Editing a minibinder against yeast BUD31

BUD31 is a pre-mRNA-splicing factor from Saccharomyces cerevisiae. The site considered here is mostly helical, with a few loop residues, and mixes charged, polar and aromatic side chains.

Target sequence: MPRIKTRRSKPAPDGFEKIKPTLTDFEIQLRDAQKDKSSKLAAKSNEQLWEIMQLHHQRSRYIYTLYYKRKAISKDLYDWLIKEKYADKLLIAKWRKTGYEKLCCLRCIQKNETNNGSTCICRVPRAQLEEEARKKGTQVSFHQCVHCGCRGCASTD

Starting minibinder, 63 residues: QLLSEDEQDEAFLEFIFIFRRWAEGGPEAKARARREIIELARKYREYFAGPFMRLLVIRMLTQ

Predicted structure:
Amino acid sequence: MPRIKTRRSKPAPDGFEKIKPTLTDFEIQLRDAQKDKSSKLAAKSNEQLWEIMQLHHQRSRYIYTLYYKRKAISKDLYDWLIKEKYADKLLIAKWRKTGYEKLCCLRCIQKNETNNGSTCICRVPRAQLEEEARKKGTQVSFHQCVHCGCRGCASTD
Amino acid sequence: QLLSEDEQDEAFLEFIFIFRRWAEGGPEAKARARREIIELARKYREYFAGPFMRLLVIRMLTQ
């Protein structure tokens, strides 16, 4: 049995035409960020990798906000956008859970993707980091997610 | 003081309009969009300097 091959095997539901220009603009920025990475074949920049991850996050947040917060797109359009890979379904599912409303990326909560198998430092509330640094007599020493460059995504921050 | 989640989402959607003008426009439209994003970012400083917007805002300001 042949596998389903195309992202557009079904026509876009009503309403896509209104948001398509914005989604196209995100796609252009993603392509430009990937092109910059390719043109520097001898070296990679963490900032370029972080830019790609942050653009993916922003595109997913756009669709999440339209559907869940603004009620501006239909369920049919939302489901179609997810099926066509315009947004990260698993990331959006986490944003709907208490404590994860600002989660930067899924890798930050996967133990095998962090140092020493714990949650990424960007998930620790800033107040907690500041208290720990004060007790040690030091400044807060680690602020950025290694996966996407986020400087803190705890919901209380 | 941090914005409520609803206020942040509203600020994000305002940004989306500016972003589209910057992304699709010629030099004059980009210059206007840069002025608009500076004003929006001044109004919502912590959000646009924060973890998800900083790099895209910098890209828009520097092209």

Every structure and outcome here is computed rather than measured, with each effect judged by comparing predicted interfaces. Each variant is compared with the parent sequence, meaning the best design so far, and edits always refer to the binder.

What does I16F, in the binder's first helix, do? Prediction: binding is reduced. Neither the start nor this variant is placed confidently on the target, so contacts cannot explain why the larger side chain fares worse. The binder keeps Ile16.

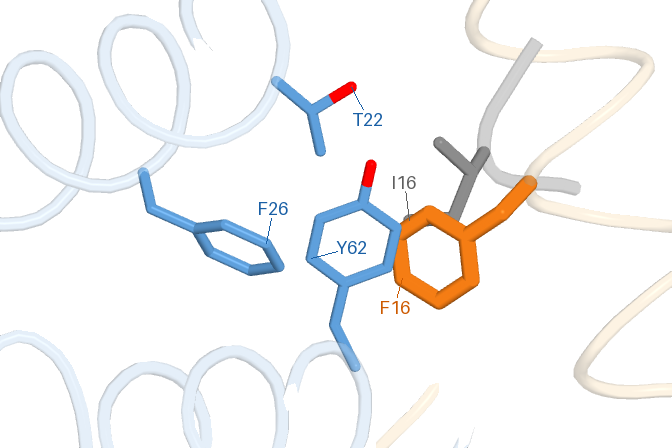
I16F near Thr22, Phe26 and Tyr62 of the target, with the old side chain gray, the new one orange and target residues blue. In every panel, a dashed line is a polar contact in that particular model; a bond that most other predictions lack is treated as absent in the text.

How does F19R, one turn along that helix, fare? Prediction: the modelled interface improves. The binder now settles into a defined position, where its Arg19 forms a salt bridge with target Asp25 and both hydrogen bonds to and rests against target Gln29. Phenylalanine can make neither bond, so arginine probably suits this polar patch better. This variant becomes the parent sequence.

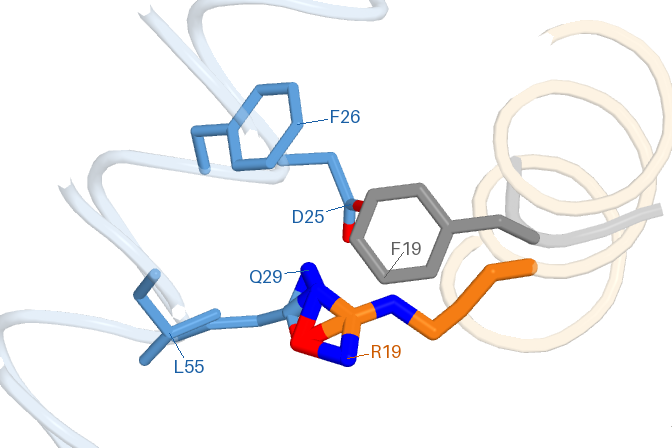
F19R with target Asp25, Phe26, Gln29 and Leu55.

What happens when Q1R, R20H and F52T come together? Prediction: binding is greatly reduced, and the binder's placement becomes uncertain. In the parent sequence, Arg20 lies against target Pro21 and Thr22 and hydrogen bonds to the latter, while Phe52, in the fourth helix, covers target Gln54 and His57. The binder's terminal Gln1 has no consistent partner. Shortening two contacting side chains may be the cause, but the edits cannot be separated, and none is kept.

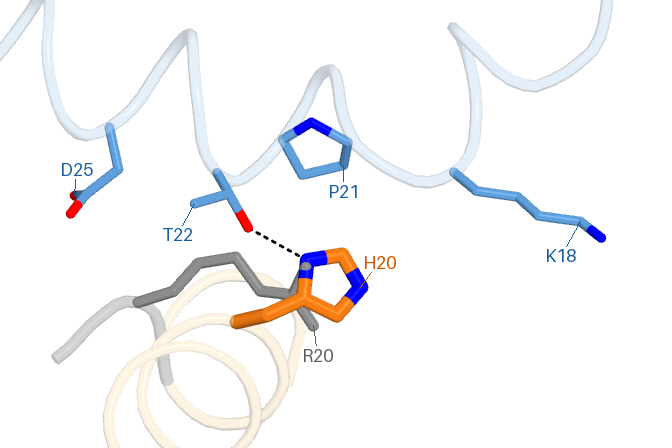
R20H with target Lys18, Pro21, Thr22 and Asp25.

And F12L with R20Y, both in the first helix? Prediction: the pair is computed to be strongly unfavorable, leaving no reliable binding arrangement. Binder Phe12 normally sits against target Gln58, Arg61 and Tyr62. Leucine offers less surface there, and tyrosine may not reproduce the hydrogen bond from binder Arg20 to target Thr22. Either could matter, and both are dropped.

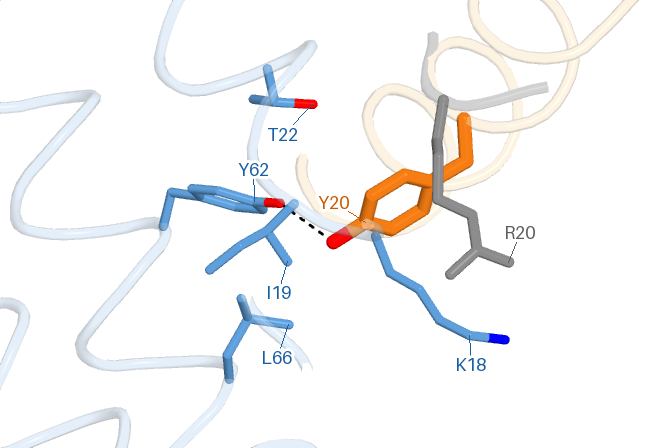
R20Y, with the old binder laid onto the new pose, near target Lys18, Thr22 and Tyr62.

What about R19Y together with P51N in the fourth helix? Prediction: binding is essentially unchanged. Binder Tyr19 only grazes target Asp25, while position 51 trades contact with target Arg151 for a hydrogen bond to target Gln54. The binder shifts, its Glu5 gaining a salt bridge to target Arg61 as its Ile16 leaves target Phe26. Gains may offset losses, and the parent sequence stays.

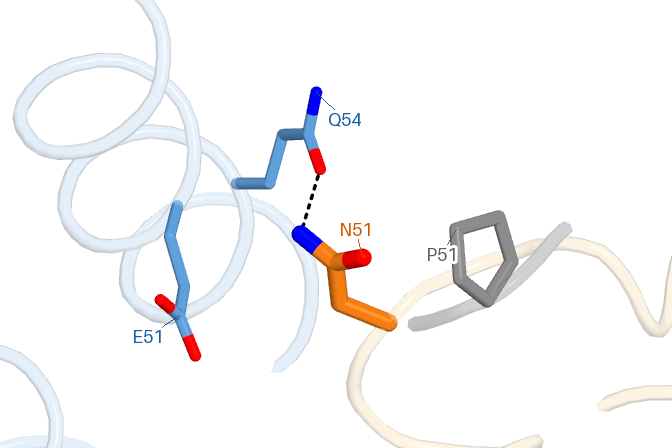
P51N, with the old binder laid onto the new pose, near target Glu51 and Gln54.

How does the fourth helix take L56N? Prediction: binding is improved. Binder Leu56 simply rests against target Gln58, whereas Asn56 hydrogen bonds to it, plausibly a better match for an amide. Elsewhere, binder Arg19 and Arg59 give up salt bridges with target Asp25 and Glu51 for hydrogen bonds to target Gln58 and Gln54, so the benefit may not be purely local. The edit is carried forward.

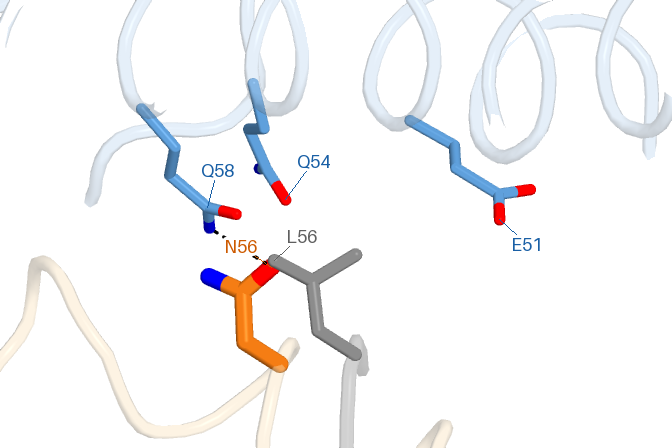
L56N with target Glu51, Gln54 and Gln58.

What follows from R19H? Prediction: the modelled interface deteriorates. Binder His19 hydrogen bonds to target Asp25 and still touches Gln29, but arginine's bond to target Gln58 is gone. The binder also moves, and its Asp6 and Asp9 lose contacts with target Arg70 and Lys69. Histidine may lack the reach to hold the earlier arrangement, and the binder keeps Arg19.

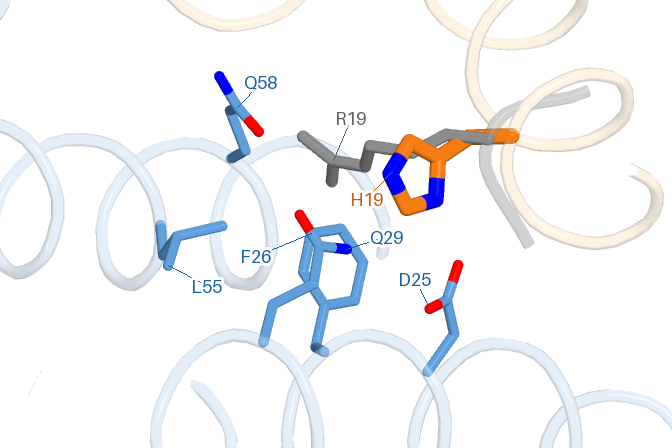
R19H with target Asp25, Gln29 and Gln58.

What is the effect of L13V in the first helix? Prediction: binding is sharply reduced, with no dependable docking position. Binder Leu13 nestles against target Tyr62, Thr65 and Arg70. Valine is also hydrophobic, but it is shorter and less comfortable in a helix, either of which could explain the loss. Leucine stays.

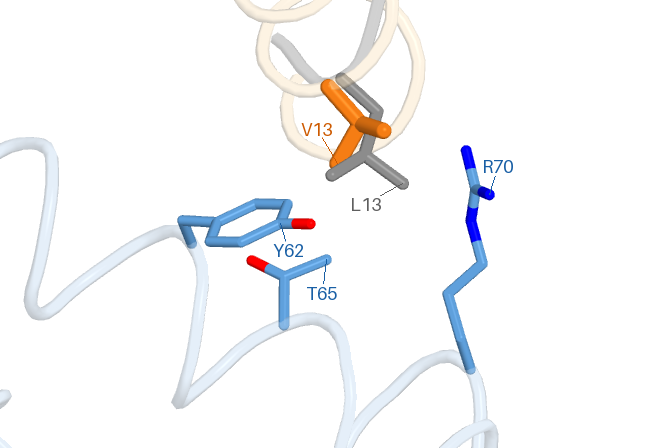
L13V with target Tyr62, Thr65 and Arg70.

How about A23R, near the end of the first helix? Prediction: the edit is computed to be favorable. Binder Ala23 scarcely reaches target Asp25, while Arg23 forms a salt bridge with it and leans on target Gln29. That charge pairing appears to outweigh losses elsewhere, including the hydrogen bond from binder Asn56 to target Gln58. A23R joins the parent sequence.

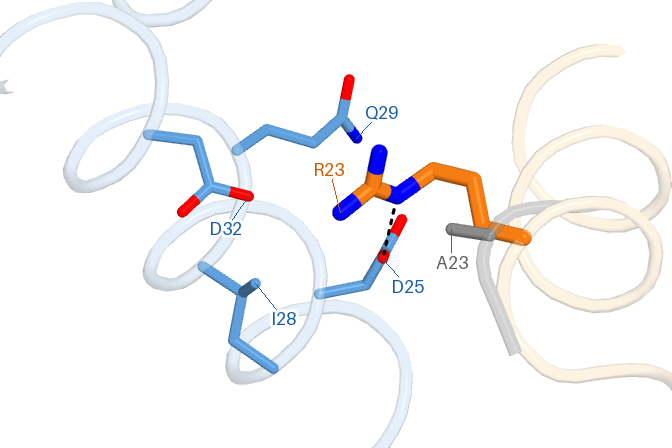
A23R with target Asp25, Ile28, Gln29 and Asp32.

What does R19Y do alone in this parent sequence? Prediction: the modelled interface deteriorates markedly. Binder Tyr19 hydrogen bonds to target Gln29 where arginine bonds to Gln58, and binder Ile16 and Arg20 lose their packing against target Tyr62 and Thr22. The same edit is neutral alongside P51N in an earlier parent sequence, so its cost seems to depend on context. It is not kept.

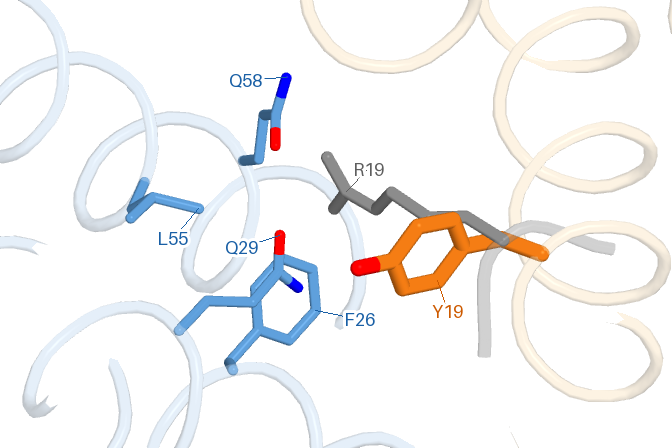
R19Y with target Phe26, Gln29, Leu55 and Gln58.

And R19F, which restores the starting residue? Prediction: binding is greatly reduced. The ring lies against target Asp25 and Gln29 but cannot hydrogen bond to Gln58. The binder shifts, pulling its Leu13 away from target Tyr62. A long, flexible hydrogen bond donor seems the safer fit, and arginine remains.

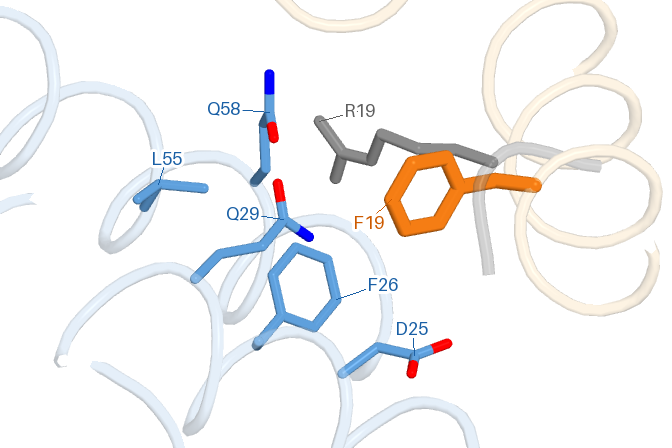
R19F with target Asp25, Gln29 and Gln58.

What comes of combining L13I, I16N and R20N along the first helix? Prediction: the set is computed to be highly unfavorable, and the binder cannot be placed with confidence. In the parent sequence, Leu13 and Ile16 cover a patch including target Phe26, Tyr62 and Leu66, while Arg20 reaches target Pro21, Thr22 and Asp25. Altered branching, a polar group on a hydrophobic surface and a shorter reach could each contribute. All three edits are discarded.

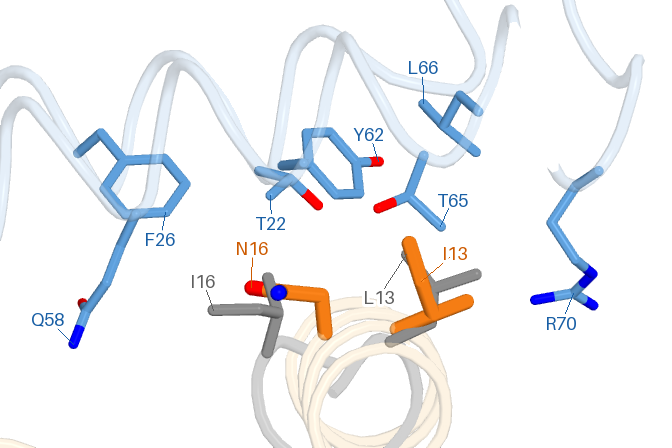
L13I and I16N with target Phe26, Tyr62, Thr65 and Leu66.

How do L2R, F12M and the reversion N56L fare together? Prediction: binding is slightly improved. In the binder's opening loop, Arg2 touches target Asp157 where leucine has no stable partner, though it also approaches the like charge of target Arg126. Binder Met12 keeps phenylalanine's neighbors, and position 56 moves from brushing target Gln58 to brushing Gln29. New salt bridges from binder Glu5 and Asp6 to target Arg61 and Lys69 may help, but no single edit can take the credit. All are carried forward.

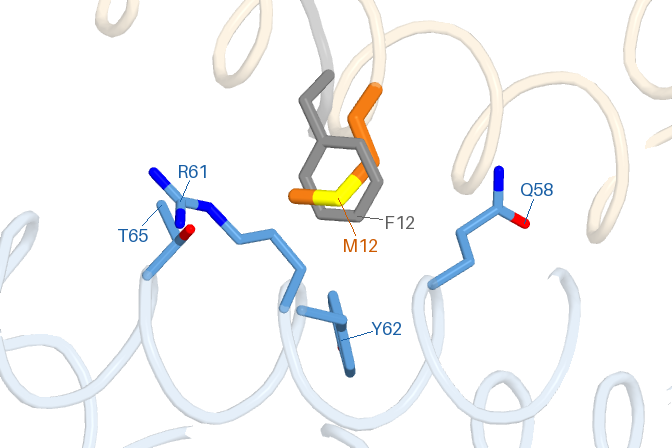
F12M with target Gln58, Arg61, Tyr62 and Thr65.

What do P51Q and F52A do in the fourth helix? Prediction: the modelled interface improves slightly. Binder Gln51 lies against target Glu47 and Trp50, where proline touches target Arg151. Binder Ala52 keeps contact with target Gln54 and exchanges Glu51 and Leu55 for Trp50. Farther away, binder Phe15 gains contact with target Gln58, while binder Met12 and Leu13 lose some packing. The pair may help the binder seat itself a little differently, and both edits are kept.

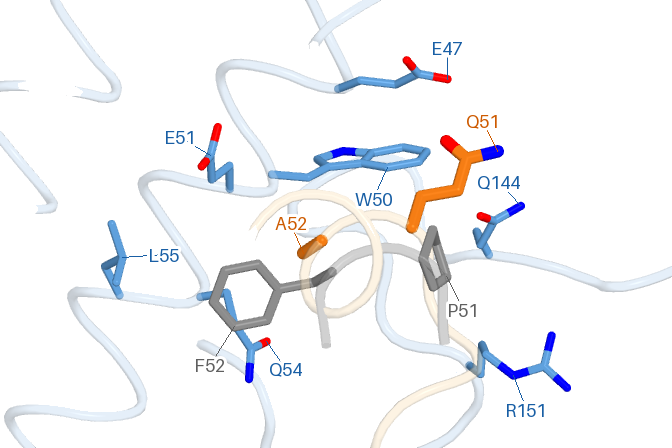
P51Q and F52A with target Glu47, Trp50, Gln54 and Arg151.

This variant is the best overall, differing from the start by L2R, F12M, F19R, A23R, P51Q and F52A. Its predicted binding is greatly improved over the start, and its interface is modelled with confidence.

Final sequence: QRLSEDEQDEAMLEFIFIRRRWREGGPEAKARARREIIELARKYREYFAGQAMRLLVIRMLTQ

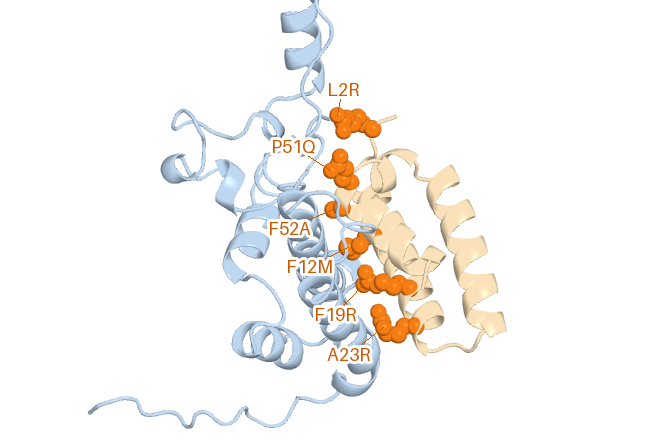
The whole final complex, with the target pale blue, the binder pale orange and side chains that differ from the start as orange spheres.

Against BUD31, the predictions favor a first helix with acidic, hydrophobic and basic stretches. Binder Glu5, Asp6 and Asp9 meet the positive patch of target Arg61 and Lys69. Binder Met12, Leu13 and Ile16 cover the surface around target Phe26, Gln58 and Tyr62. Binder Arg19 and Arg23 pair with target Asp25, and binder Arg20 hydrogen bonds to target Thr22. The fourth helix adds packing around target Trp50 and Gln54, accepting varied side chains at positions 51, 52 and 56, while its Arg59 bridges to target Asp36 and Glu51.

Single edits give the clearest support for arginine at binder positions 19 and 23 and leucine at 13. The predictions argue against rings at 19, valine at 13 and, less certainly, phenylalanine at 16. Replacing binder Arg20 also looks risky, although that evidence comes only from combined edits.